# Side-chain replacements in a nanobody against cytochrome c oxidase subunit III

An aspartate in a target loop, met by arginine and tyrosine side chains of the starting nanobody, marked a site otherwise formed largely by helices rich in alanine and acidic residues. The target was subunit III of the cbb3-type cytochrome c oxidase from Pseudomonadota. All structures and outcomes here were computed rather than measured, and real binding may differ.

Target sequence: MPIRSTSLFAVLAMCFASFPTLAADPSVDVEEGREIFTKKAEPACTVCHTLADADASGAIGPNLNDLKPSADRVAAAVKSGIGVMPAFADSLTADEIATVSAYVAEVAGKE

Starting nanobody (VHH): QVQLQESGGGLVQPGGSLRLSCAASGTSSILLLMGWYRQAPGKERELVASIRSSGRTKYAESVEGRFTISRDNVKNTLYLQMNSLKPEDTAMYYCRDYLRDSWGQGTQVTVSS

Co-folded model of the target and the binder:
Amino acid sequence: MPIRSTSLFAVLAMCFASFPTLAADPSVDVEEGREIFTKKAEPACTVCHTLADADASGAIGPNLNDLKPSADRVAAAVKSGIGVMPAFADSLTADEIATVSAYVAEVAGKE
Amino acid sequence: QVQLQESGGGLVQPGGSLRLSCAASGTSSILLLMGWYRQAPGKERELVASIRSSGRTKYAESVEGRFTISRDNVKNTLYLQMNSLKPEDTAMYYCRDYLRDSWGQGTQVTVSS
Repeated sequence: MPIRSTSLFAVLAMCFASFPTLAADPSVDVEEGREIFTKKAEPACTVCHTLADADASGAIGPNLNDLKPSADRVAAAVKSGIGVMPAFADSLTADEIATVSAYVAEVAGKE
Repeated sequence: QVQLQESGGGLVQPGGSLRLSCAASGTSSILLLMGWYRQAPGKERELVASIRSSGRTKYAESVEGRFTISRDNVKNTLYLQMNSLKPEDTAMYYCRDYLRDSWGQGTQVTVSS
């Protein structure tokens, strides 16, 4: 009785996609952004917002880890305010607004 | 809506130089954070250099000392001076307004002997 049972190619189906852990975009100064988020801004962003990278757990405003806002949306809100969130254009420089906005967009929702 | 237009790419021999330009239009506001990115065939797009409206810069390690990013805030124009070019610098080069996530169409740089 010939069994032409071929062959299990034991295909080692190794999808080792090494996950390239993309380093944060180097154009984003995470340390400076965190400093603005936690200390420089007045009131501090941490009072109202949750953001894991900053150890922020404020619940008055949106949880930024969930919202994952674009940098442009962060910049608009920081500059002009929205709802109960105050405007910061008079207290943060254009560089600081850009820095904190890029920071939030970069770190929000990342583990 | 910001429009970005790159120019200055081309074919150059190893050790040569090119100067890229990126003209921004569609806004009267100064763009707060701009950068040059590149994508080589089969690779992910990567940051080359970035510059803030203040003039503060960052560079990828692979280009530091060879490339210089600069900007003209009056014209809303971004520049990349590329010196000591290597075959590894061959890529499509893109200009970006980081906050709006707006990209130009790219300019090809080819470094070949």

Residues were numbered sequentially along each chain, not by an antibody scheme. The aspartate, target D25, formed a salt bridge with binder R96 and lay against binder Y37 and Y98. Each candidate was made from, and compared with, the best design so far.

## K58Y

Binder K58, in CDR2, only grazed target P26, S27 and D29. Replacing it with tyrosine gave a much poorer predicted binder. The candidate could not be placed reliably on the target. A rigid ring may have fitted badly beside this loop, but the lysine's slight contacts did not explain so large a loss.

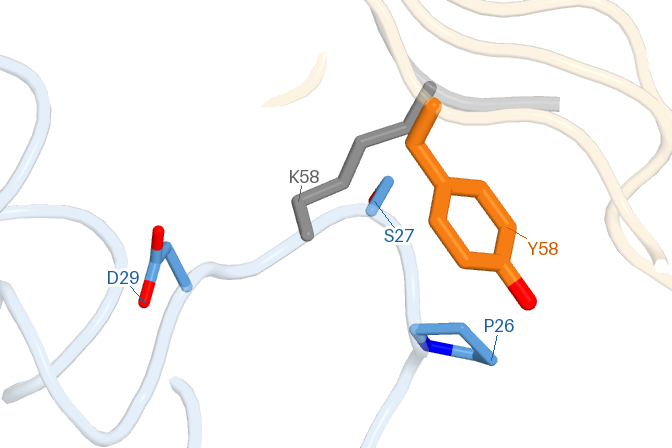
K58Y beside target P26, S27 and D29, with the old side chain in gray, the new one in orange and target residues in blue. Only one of the repeated predictions is pictured each time, with dashes for its possible hydrogen bonds; a bond that most other predictions lack is treated as absent in the text.

## R52V

Valine replaced binder R52 in CDR2, which formed salt bridges with target D29 and E32, rested on D95 and hydrogen-bonded to T99. This candidate was expected to be a far weaker binder and was dropped. No dependable complex emerged. Valine could not have made the arginine's polar contacts, but whether that caused the loss was unclear.

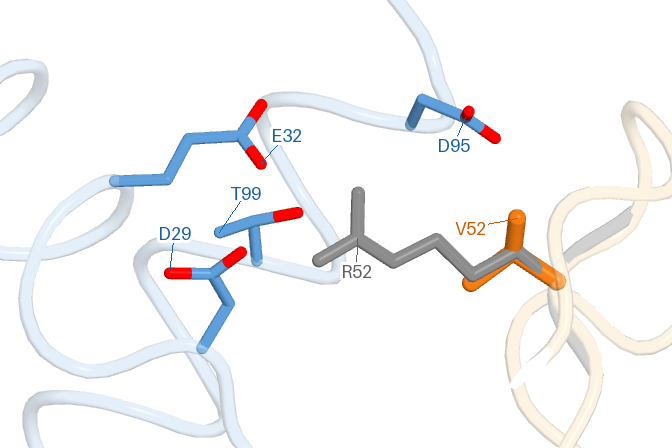
R52V laid onto the earlier pose, with target D29, E32, D95 and T99.

## R52F and R56K

The same binder arginine became phenylalanine, while R56, which formed its own salt bridge from CDR2 to target E32, became lysine. The result was a better predicted binder, and both replacements were carried forward.

Binder F52 lay against target D95 and A98, and binder K56 only brushed target E32 and D95. Binder L99 also gained packing against target D72. Covering a small helical alanine with an aromatic ring may have offset the lost salt bridges, although neither replacement could be credited alone.

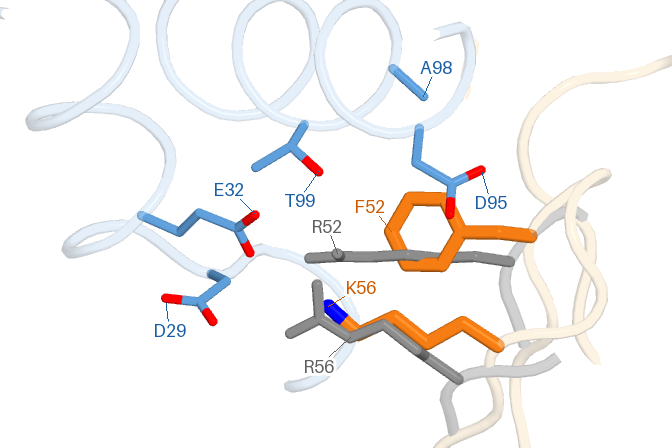
R52F and R56K with target D29, E32, D95, A98 and T99.

## S54M and L99I

Methionine replaced binder S54, a CDR2 residue hydrogen-bonded to target D95. Isoleucine replaced binder L99 in CDR3, which sat against target A71, D72 and A98 and shared a backbone hydrogen bond with D72. Together they made a much poorer predicted binder and were discarded. With no trustworthy binding geometry, this candidate could not show which replacement was responsible.

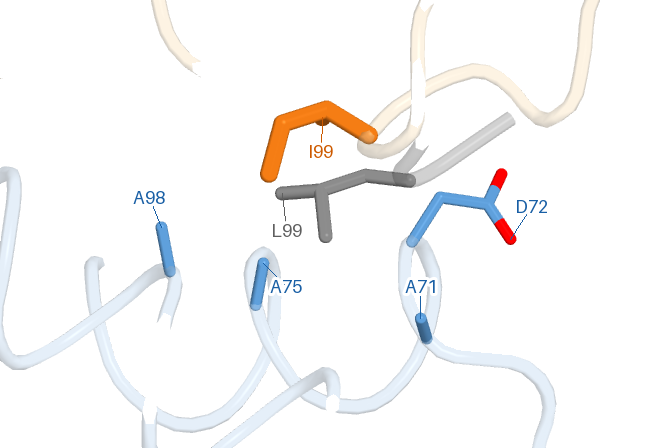
L99I laid onto the earlier pose, with target A71, D72, A75 and A98.

## S54M

Binder S54, the hydrogen-bond partner of target D95, was next changed to methionine alone. A far weaker binder was again expected, and the serine stayed. The model found no convincing placement, perhaps because methionine removed the hydroxyl and added bulk near the helix. This replacement was enough to account for the preceding loss, leaving the effect of L99I unknown.

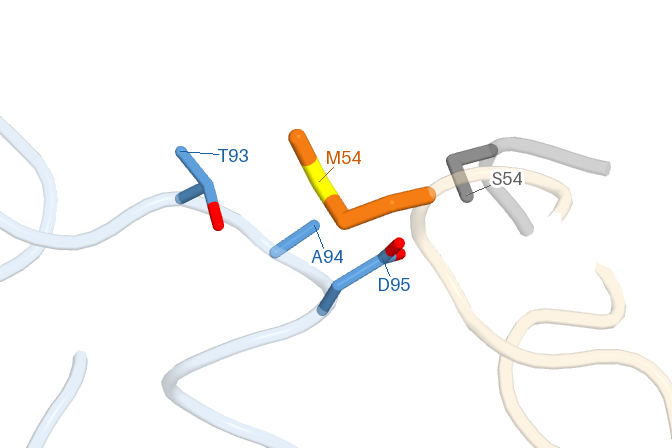
S54M laid onto the earlier pose, with target T93, A94 and D95.

## L99E

Glutamate took the place of binder L99, which covered target A71, D72 and A98. The candidate was a much poorer predicted binder and was not kept. Its position on the target was unresolved. A carboxylate would probably have been poorly solvated between the alanines and repelled by target D72.

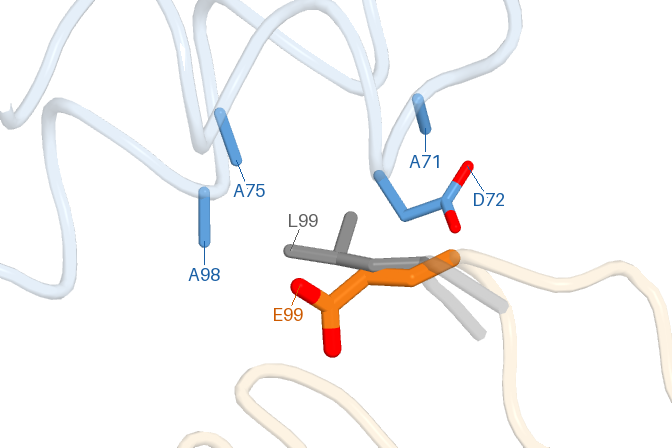
L99E with target A71, D72, A75 and A98.

## L99R

Arginine brought the opposite charge to the place binder L99 occupied against target A71, D72 and A98. This candidate, too, was expected to be a far weaker binder, so leucine remained. No reliable complex was obtained. Despite the nearby aspartate, the patch appeared to need a nonpolar side chain more than a complementary charge.

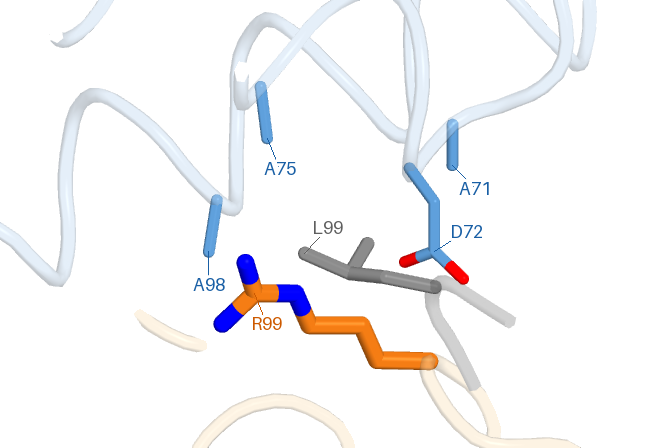
L99R with target A71, D72, A75 and A98.

## L99M

Binder L99, with the same packing and its backbone hydrogen bond to target D72, was then exchanged for methionine. This gave a better predicted binder, which became the best design so far. M99 kept the hydrogen bond and the contacts with target A71, D72 and A98. The unchanged partners did not explain the gain, though a flexible, unbranched chain may have followed the alanine surface more closely.

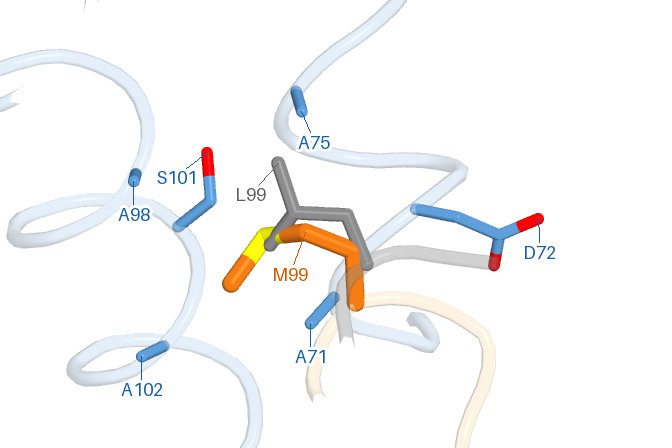
L99M with target A71, D72, A75, A98, S101 and A102.

## M99V

Valine replaced binder M99, which spanned target A71, D72 and A98. A much poorer predicted binder resulted, and methionine was retained. V99 still touched target A71 and D72 and kept the backbone hydrogen bond, but no longer reached A98. The nanobody shifted, and its Y37 lost packing against target D25. Nonpolar character was apparently insufficient without the length to bridge the patch.

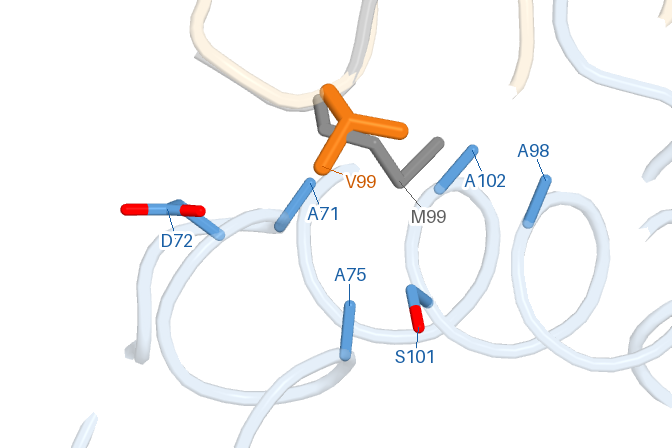
M99V with target A71, D72, A75, A98, S101 and A102.

## K58T and D101Y

Binder K58, by now hydrogen-bonded to the backbone of target P26, became threonine. Binder D101, a CDR3 residue without a consistent target contact, became tyrosine. The pair was expected to make a far weaker binder and was set aside. The binding geometry was uncertain. Threonine may have been too short to reach the loop backbone, but a contribution from the tyrosine could not be excluded.

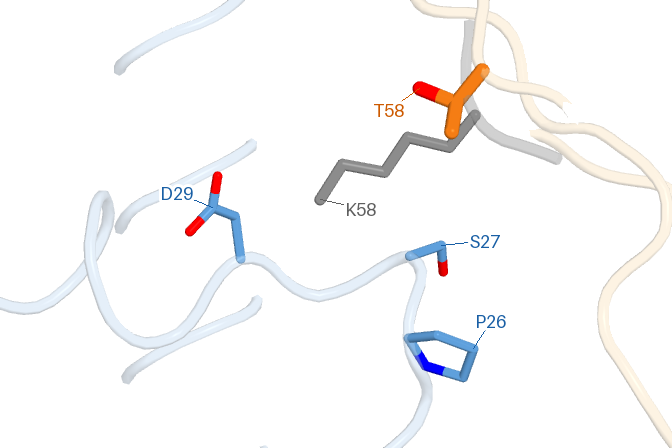
K58T with target P26, S27 and D29.

## Y98F

Binder Y98, in CDR3, rested against target D25, S27, V28 and A102. Removing its hydroxyl gave neither a better nor a poorer predicted binder, and the change was not adopted. F98 packed only against target S27. Binder Y37 lost its hydrogen bond and packing with target D25, and binder K58 lost its bond to target P26. These contacts therefore seemed dispensable in this candidate.

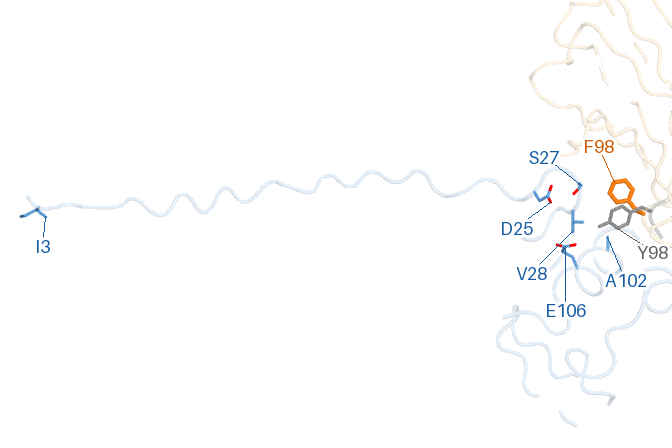
Y98F with target I3, D25, S27, V28, A102 and E106.

## R100Q

Glutamine replaced binder R100, a CDR3 residue lying against target D72. The candidate was expected to be a weaker binder, so arginine stayed. Q100 still touched target D72, but binder K58 lost its bond to target P26 and binder Y98 left target A102. A positive charge near the aspartate may have helped even without a salt bridge.

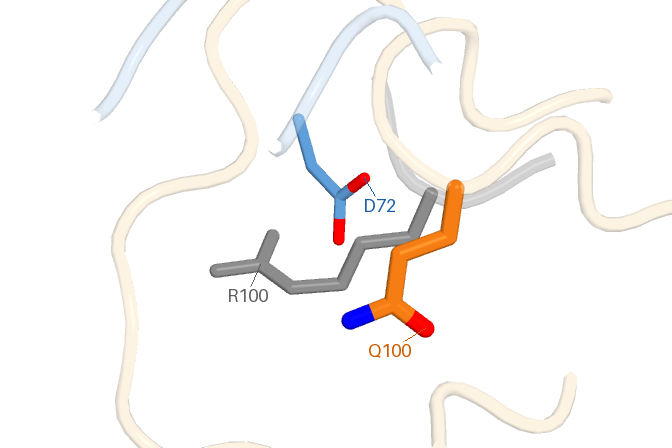
R100Q with target D72.

## L32V

Binder L32, in CDR1, sat against target A98 and was shortened to valine. This produced a poorer predicted binder and was not carried forward. V32 still reached the alanine, but packing was lost between binder Y98 and target S27, and between binder M99 and target D72. Leucine's shape may have helped to seat the neighbouring CDR3.

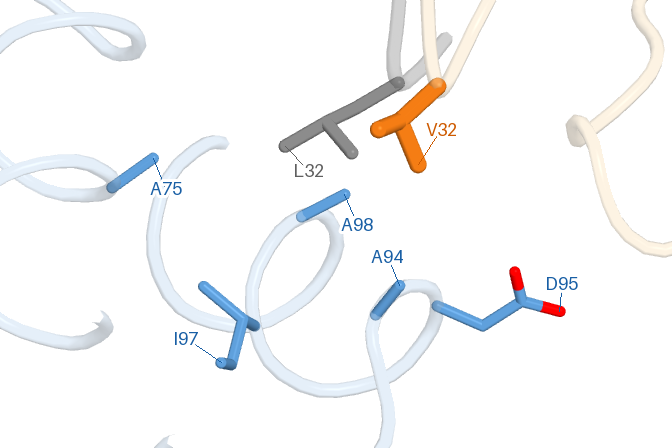
L32V with target A75, A94, D95, I97 and A98.

## L32F and S54R

Phenylalanine replaced binder L32 over target A98, and arginine replaced binder S54, which hydrogen-bonded to target D95. Expected to be a much weaker binder, the candidate was rejected. It had no well-defined placement. Either larger side chain could have crowded the helix, and the earlier S54M result was consistent with limited room at binder position 54.

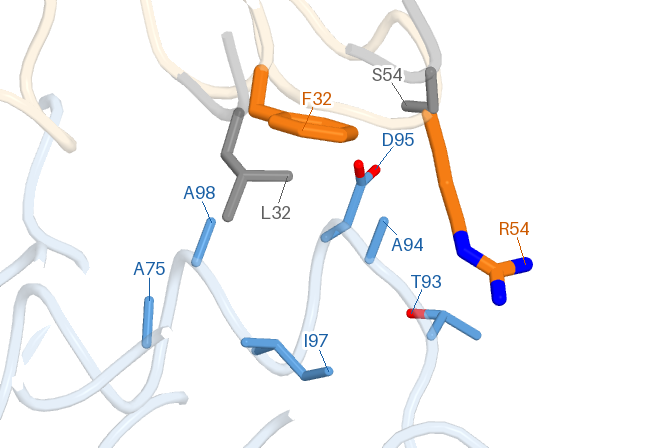
S54R and L32F laid onto the earlier pose, with target A75, T93, A94, D95, I97 and A98.

## F52R and D101K

Binder F52, which covered target D95 and A98, reverted to arginine, while binder D101, still without a regular partner, became lysine. The candidate was a comparable predicted binder, leaving the best design so far unchanged.

R52 formed salt bridges with target D29, E32 and D95 and a hydrogen bond to T99, whereas binder K101 made no lasting contact. The serine hydrogen bond to target D95 passed from binder S54 to S53. Binder S50 replaced Y98 against target S27, and binder M99 lost packing against target D72. The added salt bridges brought no net benefit in this pair, possibly because burying charges carried a desolvation cost.

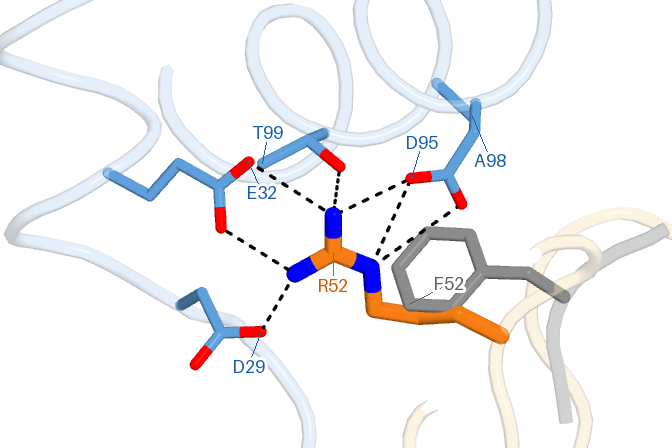
F52R with target D29, E32, D95, A98 and T99.

## F52T

Threonine replaced the ring of binder F52 over target D95 and A98. An about equally strong binder was expected, and phenylalanine was kept. T52 both touched and hydrogen-bonded to target D95. Binder Y98 gained contact with target A71 and a hydrogen bond to E106, while binder S50 took its place against target S27. These gains may have compensated for the ring. Because threonine resembles valine in shape, size alone was unlikely to explain the R52V result in the starting design.

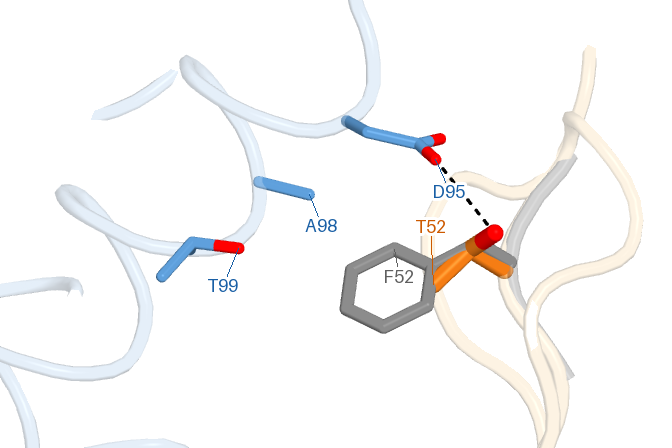
F52T with target D95, A98 and T99.

## Y98I

Isoleucine replaced binder Y98, which lay against target D25, S27, V28 and A102. The candidate was a better predicted binder and was adopted. I98 only skimmed target S27, and binder Y37 lost packing against target D25, so the contacts did not explain the improvement. A smaller, branched residue may have favored a suitable CDR3 conformation.

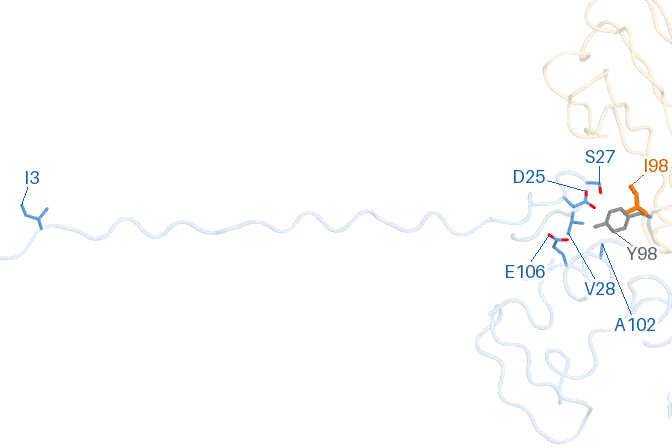
Y98I with target I3, D25, S27, V28, A102 and E106.

## R52F, R56K, Y98I and L99M together

The best design overall carried these four replacements. It was expected to be a far stronger binder than the starting nanobody, and its interface was modelled with confidence.

Final sequence: QVQLQESGGGLVQPGGSLRLSCAASGTSSILLLMGWYRQAPGKERELVASIFSSGKTKYAESVEGRFTISRDNVKNTLYLQMNSLKPEDTAMYYCRDIMRDSWGQGTQVTVSS

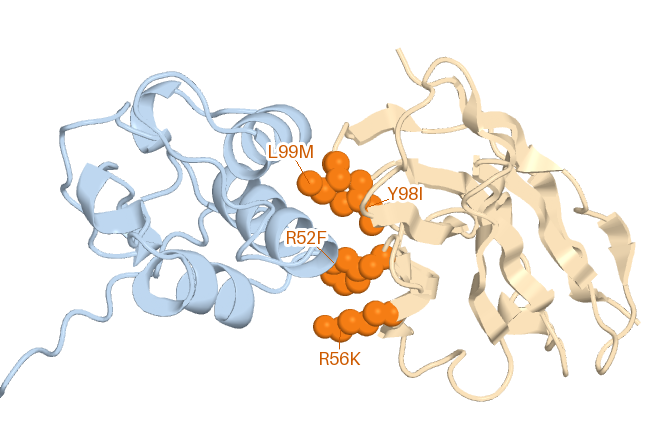
The whole final complex, with the target in pale blue, the binder in pale orange and side chains that differ from the start as orange spheres.

## What the predictions favored

The predictions favored nonpolar cover for the target's helical alanines. At binder position 99, methionine best spanned target A71, D72 and A98 while its backbone bonded to D72. Binder position 32 favored leucine against target A98. Binder position 52 accepted phenylalanine, threonine or, alongside D101K, arginine, and position 98 did better with isoleucine than with an aromatic ring despite making little contact.

Around this centre, the favored binder residues were polar: a small serine at 54 for target D95, lysine at 58 for the backbone of target P26, and arginine at 100 beside target D72. Binder R96 paired with target D25, while binder Y37 hydrogen-bonded to target S27 and binder L47 covered target P26 and S27, but these binder residues were never varied.

The predictions argued against a charged or short side chain at binder position 99, added bulk at 54, tyrosine at 58, glutamine at 100, and valine at 32 or 52. Although the site was acidic, additional salt bridges did not by themselves signal a better predicted binder.